The target is a DUF433 domain-containing protein from Nostocales.

Target sequence: MSHPNLYTLVDAAKFILNEIAAHPDFIALEYYPDLTIGDAQTALSYLKDELEDNQQLSIVPETSANNK

Starting binder sequence: SIRREIIRLAEEIIRLSEEIAEVGDFPESAKQLLRDLMNAMRGLIRSVRENSGISRRILRLTRHILRLIVRALRIMLAGARRQRRRREAAQ

Predicted structure:
């Protein structure tokens, strides 16, 4: 199932970026995690929500389509 | 095509992550985060190649996210190289 795999990958990427942004050794490199990683984290949250909405539409495919 | 661009960006993220891990003086826990990111990108490449039903909106969001990640990793790599040069100059 391709959609569940993409959802899982997006969720994992979001977690990994959160860990990178908070890690002192990466922060010490004098880059702005909020400037680029923070924007990526926000965009990943939007992508995750978009994928969940698509899955919700698929979750109720036609289990009771007969009644309409 | 947007799919090929996504694959190219994910491959660049993998390359940058590997180089940061090699150049930087990081503990193993930080290196593992970079490897985990690489593995997530490999899975993303497979998912995008194998799933023809991904909506154009999702593909555009994915491309945007990968572009941001590439920019961040390039800045991180430049920082890691600068710190390495400073350590070598101090010794």
């Amino acid at each position: 199932m391709s959609h569940p795999n993409l959802y899982t990958l997006v969720d994992a990427a979001k977690f990994i970026l959160n860990e990178i942004a908070a890690h002192p050794d990466f922060i010490a490199l004098e880059y702005y995690p909020d400037l680029t990683i923070g924007d990526a984290q926000t965009a990943l949250s939007y992508l995750k929500d978009e994928l969940e909405d698509n899955q919700q539409l698929s979750i109720v495919p036609e289990t009771s389509a007969n009644n309409k | 095509s947007i799919r090929r661009e996504i694959i190219r960006l994910a491959e660049e993220i993998i390359r940058l992550s590997e180089e940061i891990a090699e150049v930087g003086d990081f503990p193993e826990s930080a290196k593992q985060l970079l490897r985990d990111l690489m593995n997530a990108m490999r899975g993303l490449i497979r998912s995008v190649r194998e799933n023809s039903g991904i909506s154009r909106r999702i593909l555009r969001l994915t491309r945007h996210i990968l572009r941001l990640i590439v920019r961040a990793l390039r800045i991180m790599l430049a920082g890691a190289r600068r710190q390495r040069r400073r350590r070598e100059a101090a010794q």

All structures and binding outcomes described here are computed predictions, not measurements.

The first variant, D36F+I58Q, is expected to leave binding about unchanged. It replaces an acid in the binder's second helix with an aromatic ring and makes a hydrophobic position in the third helix polar. Neither it nor the starting binder can be placed reliably on the target, so contacts offer no explanation. The starting sequence remains the working design.

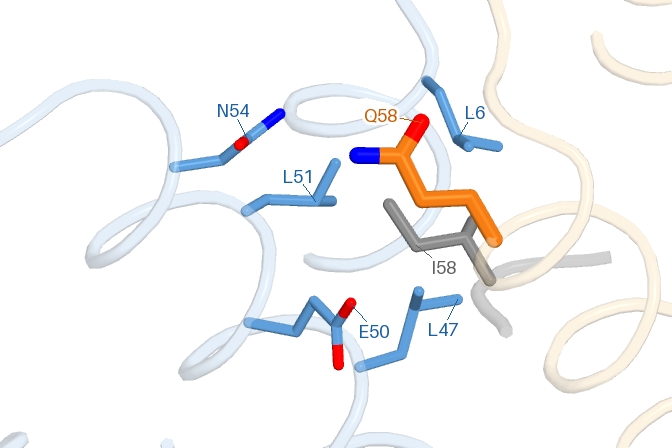
I58Q is shown with target L6, L47, E50, L51 and N54, with the old side chain gray, the new one orange and target residues blue. The close-ups each come from a single predicted structure, whose polar contacts are dashed; the text goes by what most predictions agree on, which may be fewer bonds.

The predicted affinity of the I58W variant is lower than that of the working design. Tryptophan may be too bulky for this third-helix position, but the binding geometry is uncertain both before and after. I58 stays.

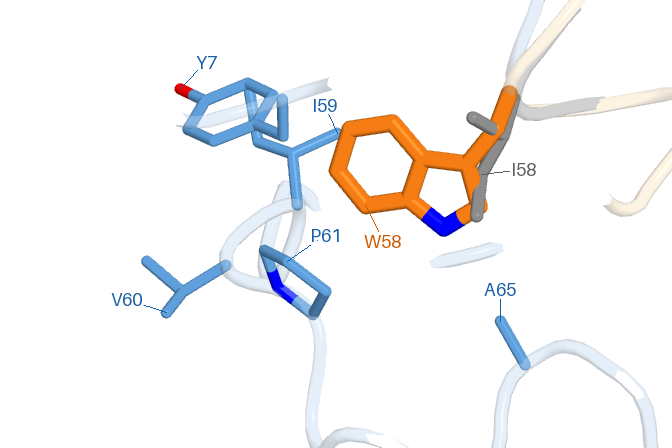
I58W is shown with target Y7, I59, V60 and P61, with the old binder laid onto the new pose.

Should F26L+A30E be adopted, the target is predicted to be held more weakly. The pair removes an aromatic ring from a binder loop and adds a charge early in the second helix. With no dependable pose and two simultaneous changes, the loss cannot be assigned to either, and neither is kept.

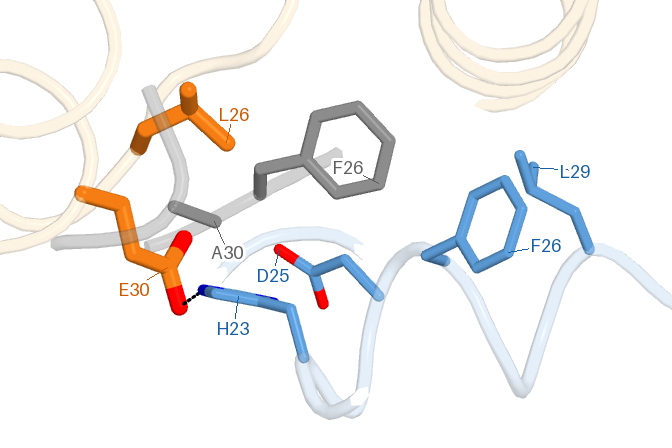
F26L+A30E is shown with target H23, D25, F26 and L29.

With I75R, the binder ranks above the working design in predicted binding. The complex now has a well-defined arrangement, in which R75, on the third helix, rests against target Y31 and T36. One possible reason is that this position suits a polar side chain, able to face water, better than a wholly hydrophobic one. I75R enters the working design.

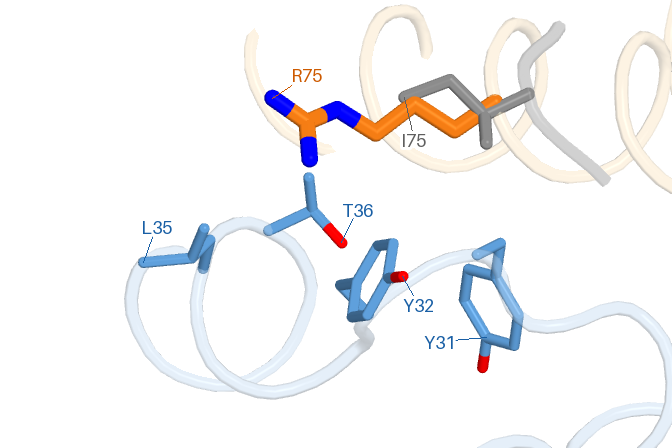
I75R is shown with target Y31, Y32, L35 and T36.

The A30E variant is compared with the new working design, and its computed binding is far worse. Binder A30 fits its methyl group against target H23 and F26, whereas the glutamate version has no reliable placement at all. A longer, charged side chain probably cannot fit against these rings without crowding them or giving up its surrounding water. Alanine is retained.

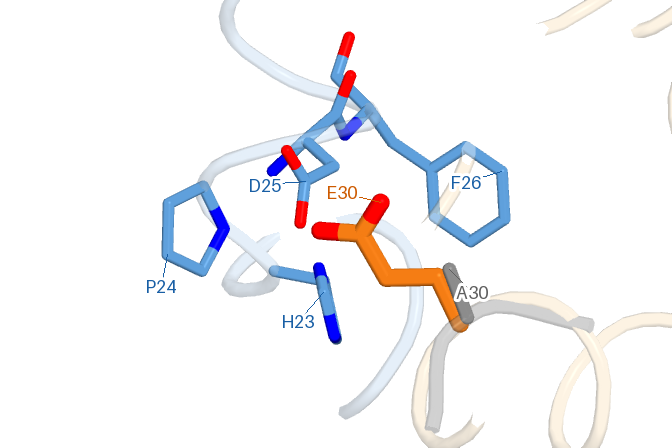
A30E is shown with target H23, P24, D25 and F26, with the variant laid onto the earlier design's pose.

The prediction for A40V+S47E is stronger binding. Both positions lie in the second helix. Binder A40 only grazes target L9 and I16, while valine packs against target L9 and A13. Binder S47 scarcely reaches target P4, L6 and L9, while glutamate lies along target N5, L6 and L9 and forms hydrogen bonds to H3 and the backbone of L6. The larger side chains appear to fill out a loose part of the interface, although their separate contributions are unknown. Both are carried forward.

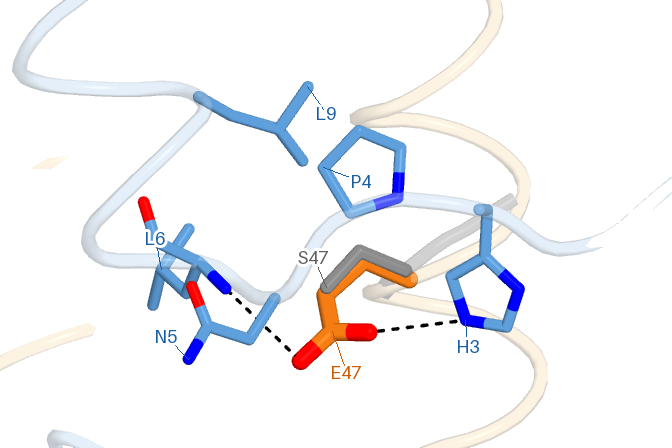
S47E is shown with target H3, P4, N5, L6 and L9.

The modelled affinity of the P27A variant seems about the same as that of the working design. In the binder loop, proline's packing against target D25 gives way to a backbone hydrogen bond with that residue. Farther off, binder Q83 loses its hydrogen bond to the backbone of target A28. The gain and losses may offset each other, and P27 stays.

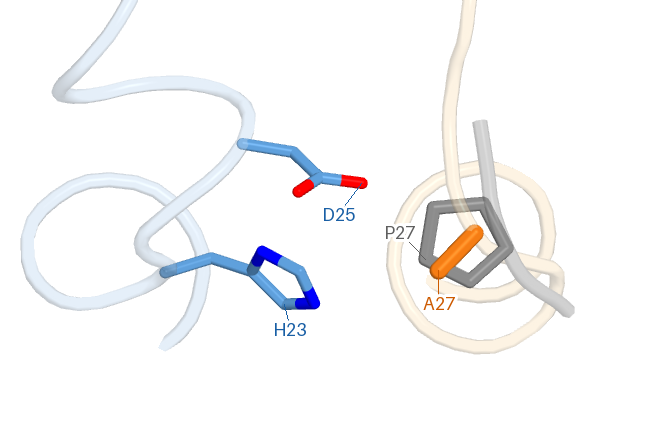
P27A is shown with target H23 and D25.

If P27A+R46E is adopted, the target is expected to be held about as tightly as before. The loop again trades packing for a backbone hydrogen bond to target D25, and binder Q83 again loses its bond to target A28. In the second helix, R46 leans on target H3, but glutamate finds no lasting partner. That arginine contact therefore seems to contribute little. Neither substitution is kept.

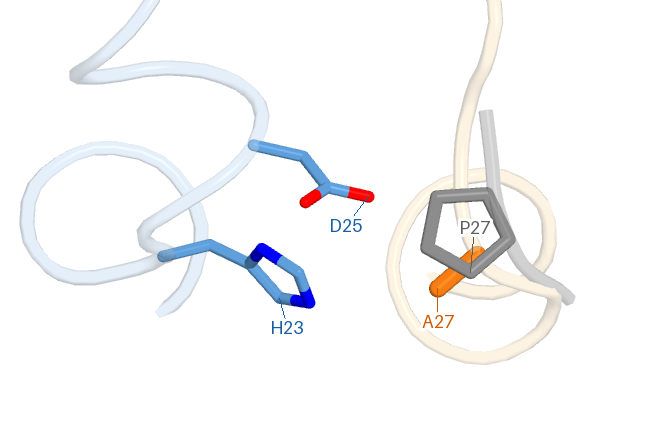
P27A, from the P27A+R46E variant, is shown with target H23 and D25.

With R75S, the binder is predicted to rank alongside the working design. Serine touches target Y31, as arginine does, and binder R46 gains a hydrogen bond to target H3. Since a small neutral residue serves about equally well, the earlier gain at position 75 may owe more to losing isoleucine than to arginine's charge or reach. R75 remains.

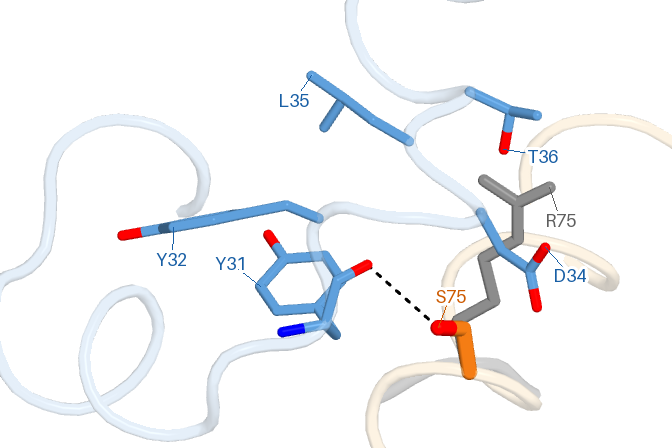
R75S is shown with target Y31, Y32, D34, L35 and T36.

Set against the working design, H64N is judged roughly equivalent in predicted binding. H64, in the binder's third helix, only brushes target A43, and asparagine makes no persistent contact. The position appears peripheral, with little to lose, and is left as histidine.

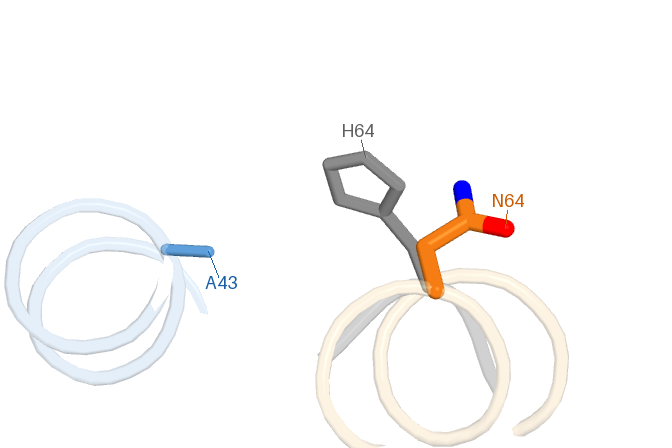
H64N is shown with target A43.

R46Q is expected to make little difference to binding. Glutamine lies against target H3 just as arginine does, which again suggests that a positive charge is unnecessary at this second-helix position. The working design is unchanged.

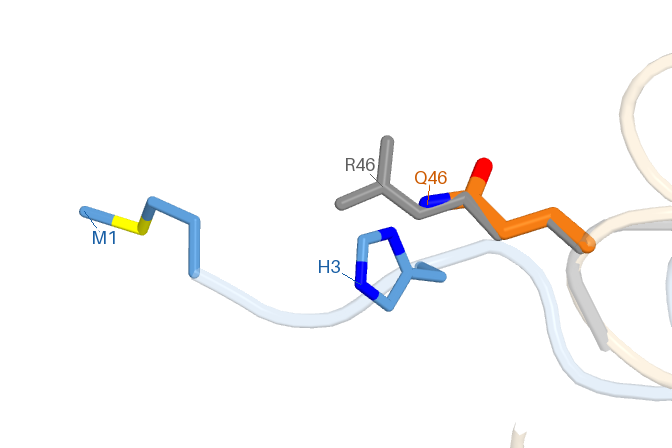
R46Q is shown with target M1 and H3.

For F26M+V40A, computed affinity falls below that of the working design. Methionine in the binder loop keeps phenylalanine's partners, target D25, F26 and L29. Alanine at binder position 40 gives up valine's packing on target L9 and A13 for glancing contact with L9 and I16. Elsewhere, binder A30 parts from target H23, binder E47 loses its hydrogen bond to target H3, and binder Q83 no longer rests on target L29. Looser packing at position 40 is a plausible cause, but the missing aromatic ring could also matter. The binder keeps F26 and V40.

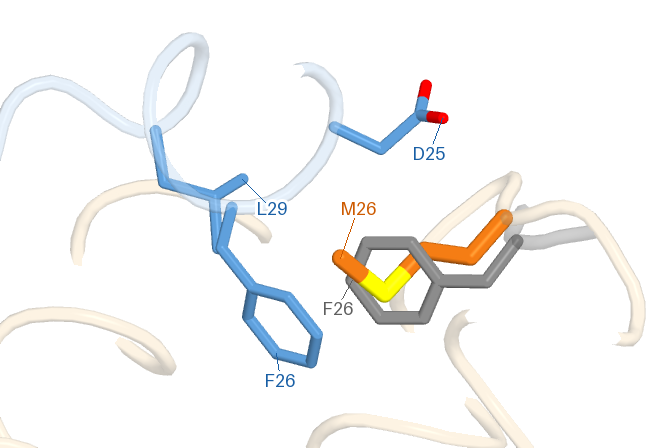
Binder F26M is shown with target D25, F26 and L29.

Should I69Q be adopted, a weaker hold on the target is predicted. Both side chains reach from the third helix to target L17, so the difference probably lies in their chemistry. Isoleucine offers a matching hydrocarbon surface, whereas glutamine brings an amide to a leucine side chain that cannot hydrogen bond with it. I69 is retained.

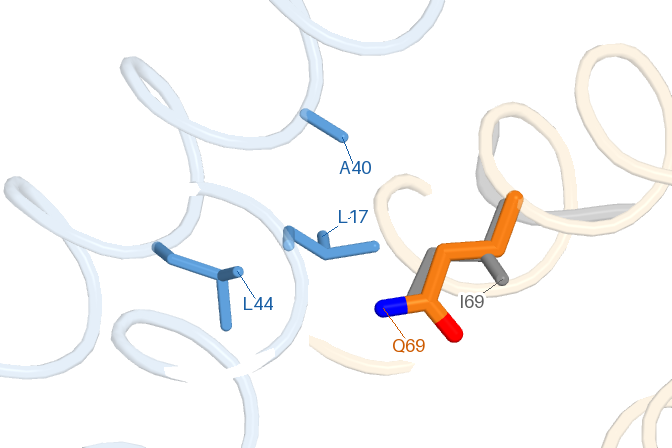
I69Q is shown with target L17, A40 and L44.

With I65A, the binder ranks above the working design in modelled binding. Isoleucine, in the middle of the third helix, contacts target A43, L44 and L47, while alanine keeps only A43 and L44. The contacts alone do not explain the gain. Perhaps the branched side chain crowds the target helix, and a methyl group lets the two helices settle together more comfortably. I65A joins the working design.

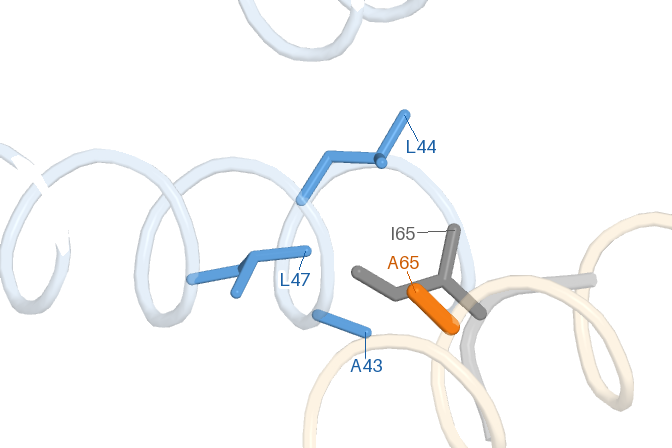
I65A is shown with target A43, L44 and L47.

The P27N variant is assessed against this updated design, and its predicted binding is about equal. Like alanine, asparagine replaces the loop's packing on target D25 with a backbone hydrogen bond. Binder L33 loses contact with target F26, and binder Q83 loses its hydrogen bond to the backbone of target A28. The exchange again seems to bring no net benefit, so proline stays.

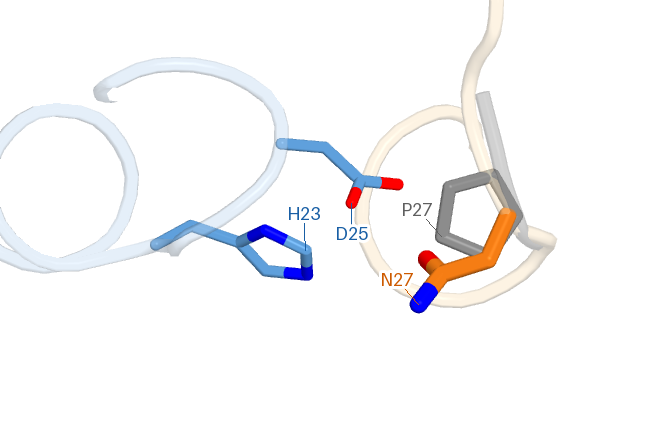
P27N is shown with target H23 and D25.

The expectation for E47Y is essentially unchanged binding. Tyrosine covers the same target residues as glutamate, N5, L6 and L9, but lacks the hydrogen bond to the L6 backbone. Binder I54, in a loop, also loses contact with target L6. Covering this patch may matter more than carrying a charge, or the ring may compensate for the lost interactions. E47 is kept.

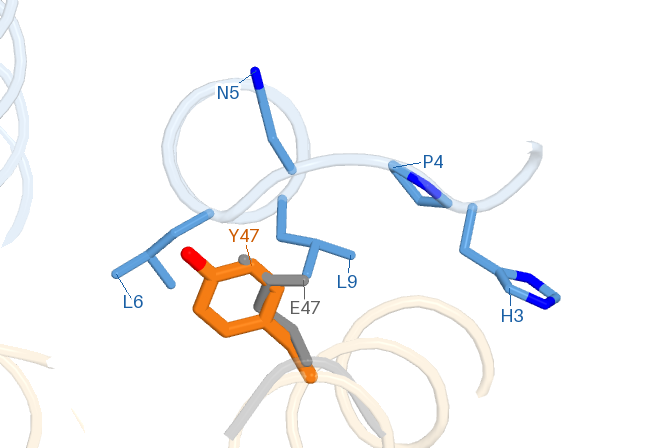
E47Y is shown with target H3, P4, N5, L6 and L9.

The I69L+R71K variant appears to match the working design in predicted affinity. On the third helix, leucine preserves hydrophobic contact with target L17, consistent with a preference for a nonpolar residue at position 69. Binder R71 forms a salt bridge with target D39, whereas lysine makes no stable contact. The bridge thus seems dispensable, unless a gain from leucine masks its loss. Neither change is carried forward.

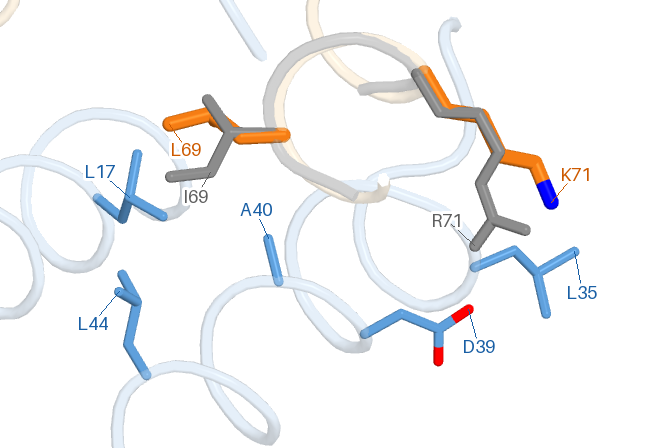
I69L+R71K is shown with target L17, L35, D39, A40 and L44.

If R57Y is adopted, the target is predicted to be held about equally tightly. R57, near the start of the binder's third helix, lies against target E50 and forms a salt bridge with it. Tyrosine keeps the packing and adds a hydrogen bond to target Y46, which may make up for the lost charge pair. R57 stays.

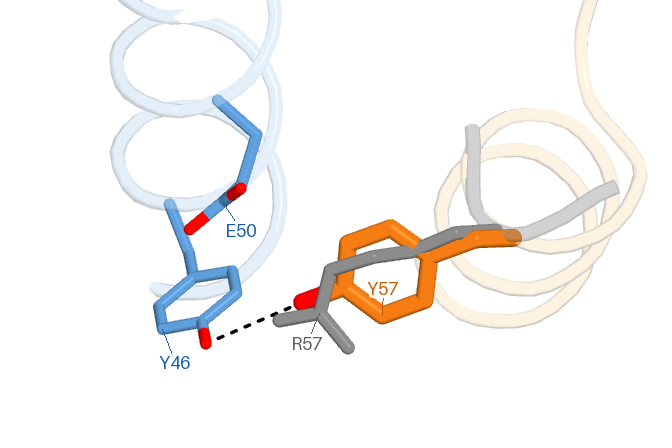
R57Y is shown with target Y46 and E50.

The best design overall carries A40V+S47E+I65A+I75R. Its predicted binding is far better than that of the starting binder, and its interface is modelled with confidence.

Final binder sequence: SIRREIIRLAEEIIRLSEEIAEVGDFPESAKQLLRDLMNVMRGLIREVRENSGISRRILRLTRHALRLIVRALRRMLAGARRQRRRREAAQ

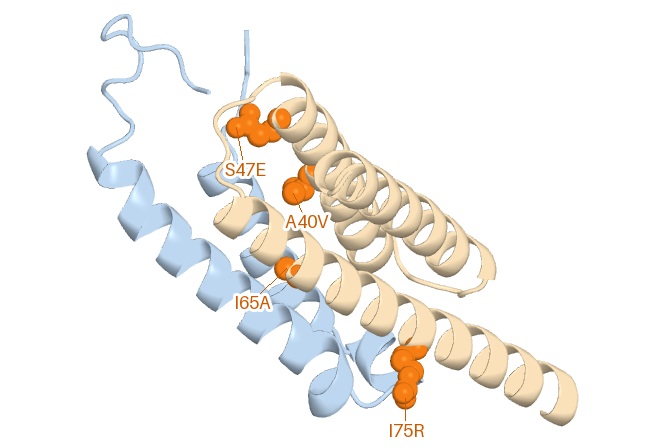
The whole final complex is shown with the target pale blue, the binder pale orange and the side chains that differ from the start as orange spheres.

Against this target, the predictions favor a largely hydrophobic face built from the binder's second and third helices and the loop before the second. Binder F26, A30, L33, L34 and M76 gather around target F26. Binder L37 and V40 cover target I16, L9 and A13, while binder I58, L61, A65, L68 and A72 follow the target helix from T36 to L51. Many of these positions are never varied in a well-defined complex, so their importance is inferred from contacts alone.

Side-chain size needs to match the local space. The predictions favor alanine at binder positions 30 and 65 and an aliphatic residue at 69, opposite target L17. They also favor valine at 40 together with a residue at 47 large enough to cover target N5, L6 and L9, such as glutamate or tyrosine. Binder position 75 is best polar, with arginine and serine performing alike. Positions 27, 46, 57, 64 and 71 tolerate the replacements tried, and neither salt bridge appears essential on its own. The choices to avoid in the binder are glutamate at 30 above all, glutamine at 69, isoleucine at 65 or 75, the combination F26M+V40A and, on less certain structural grounds, tryptophan at 58.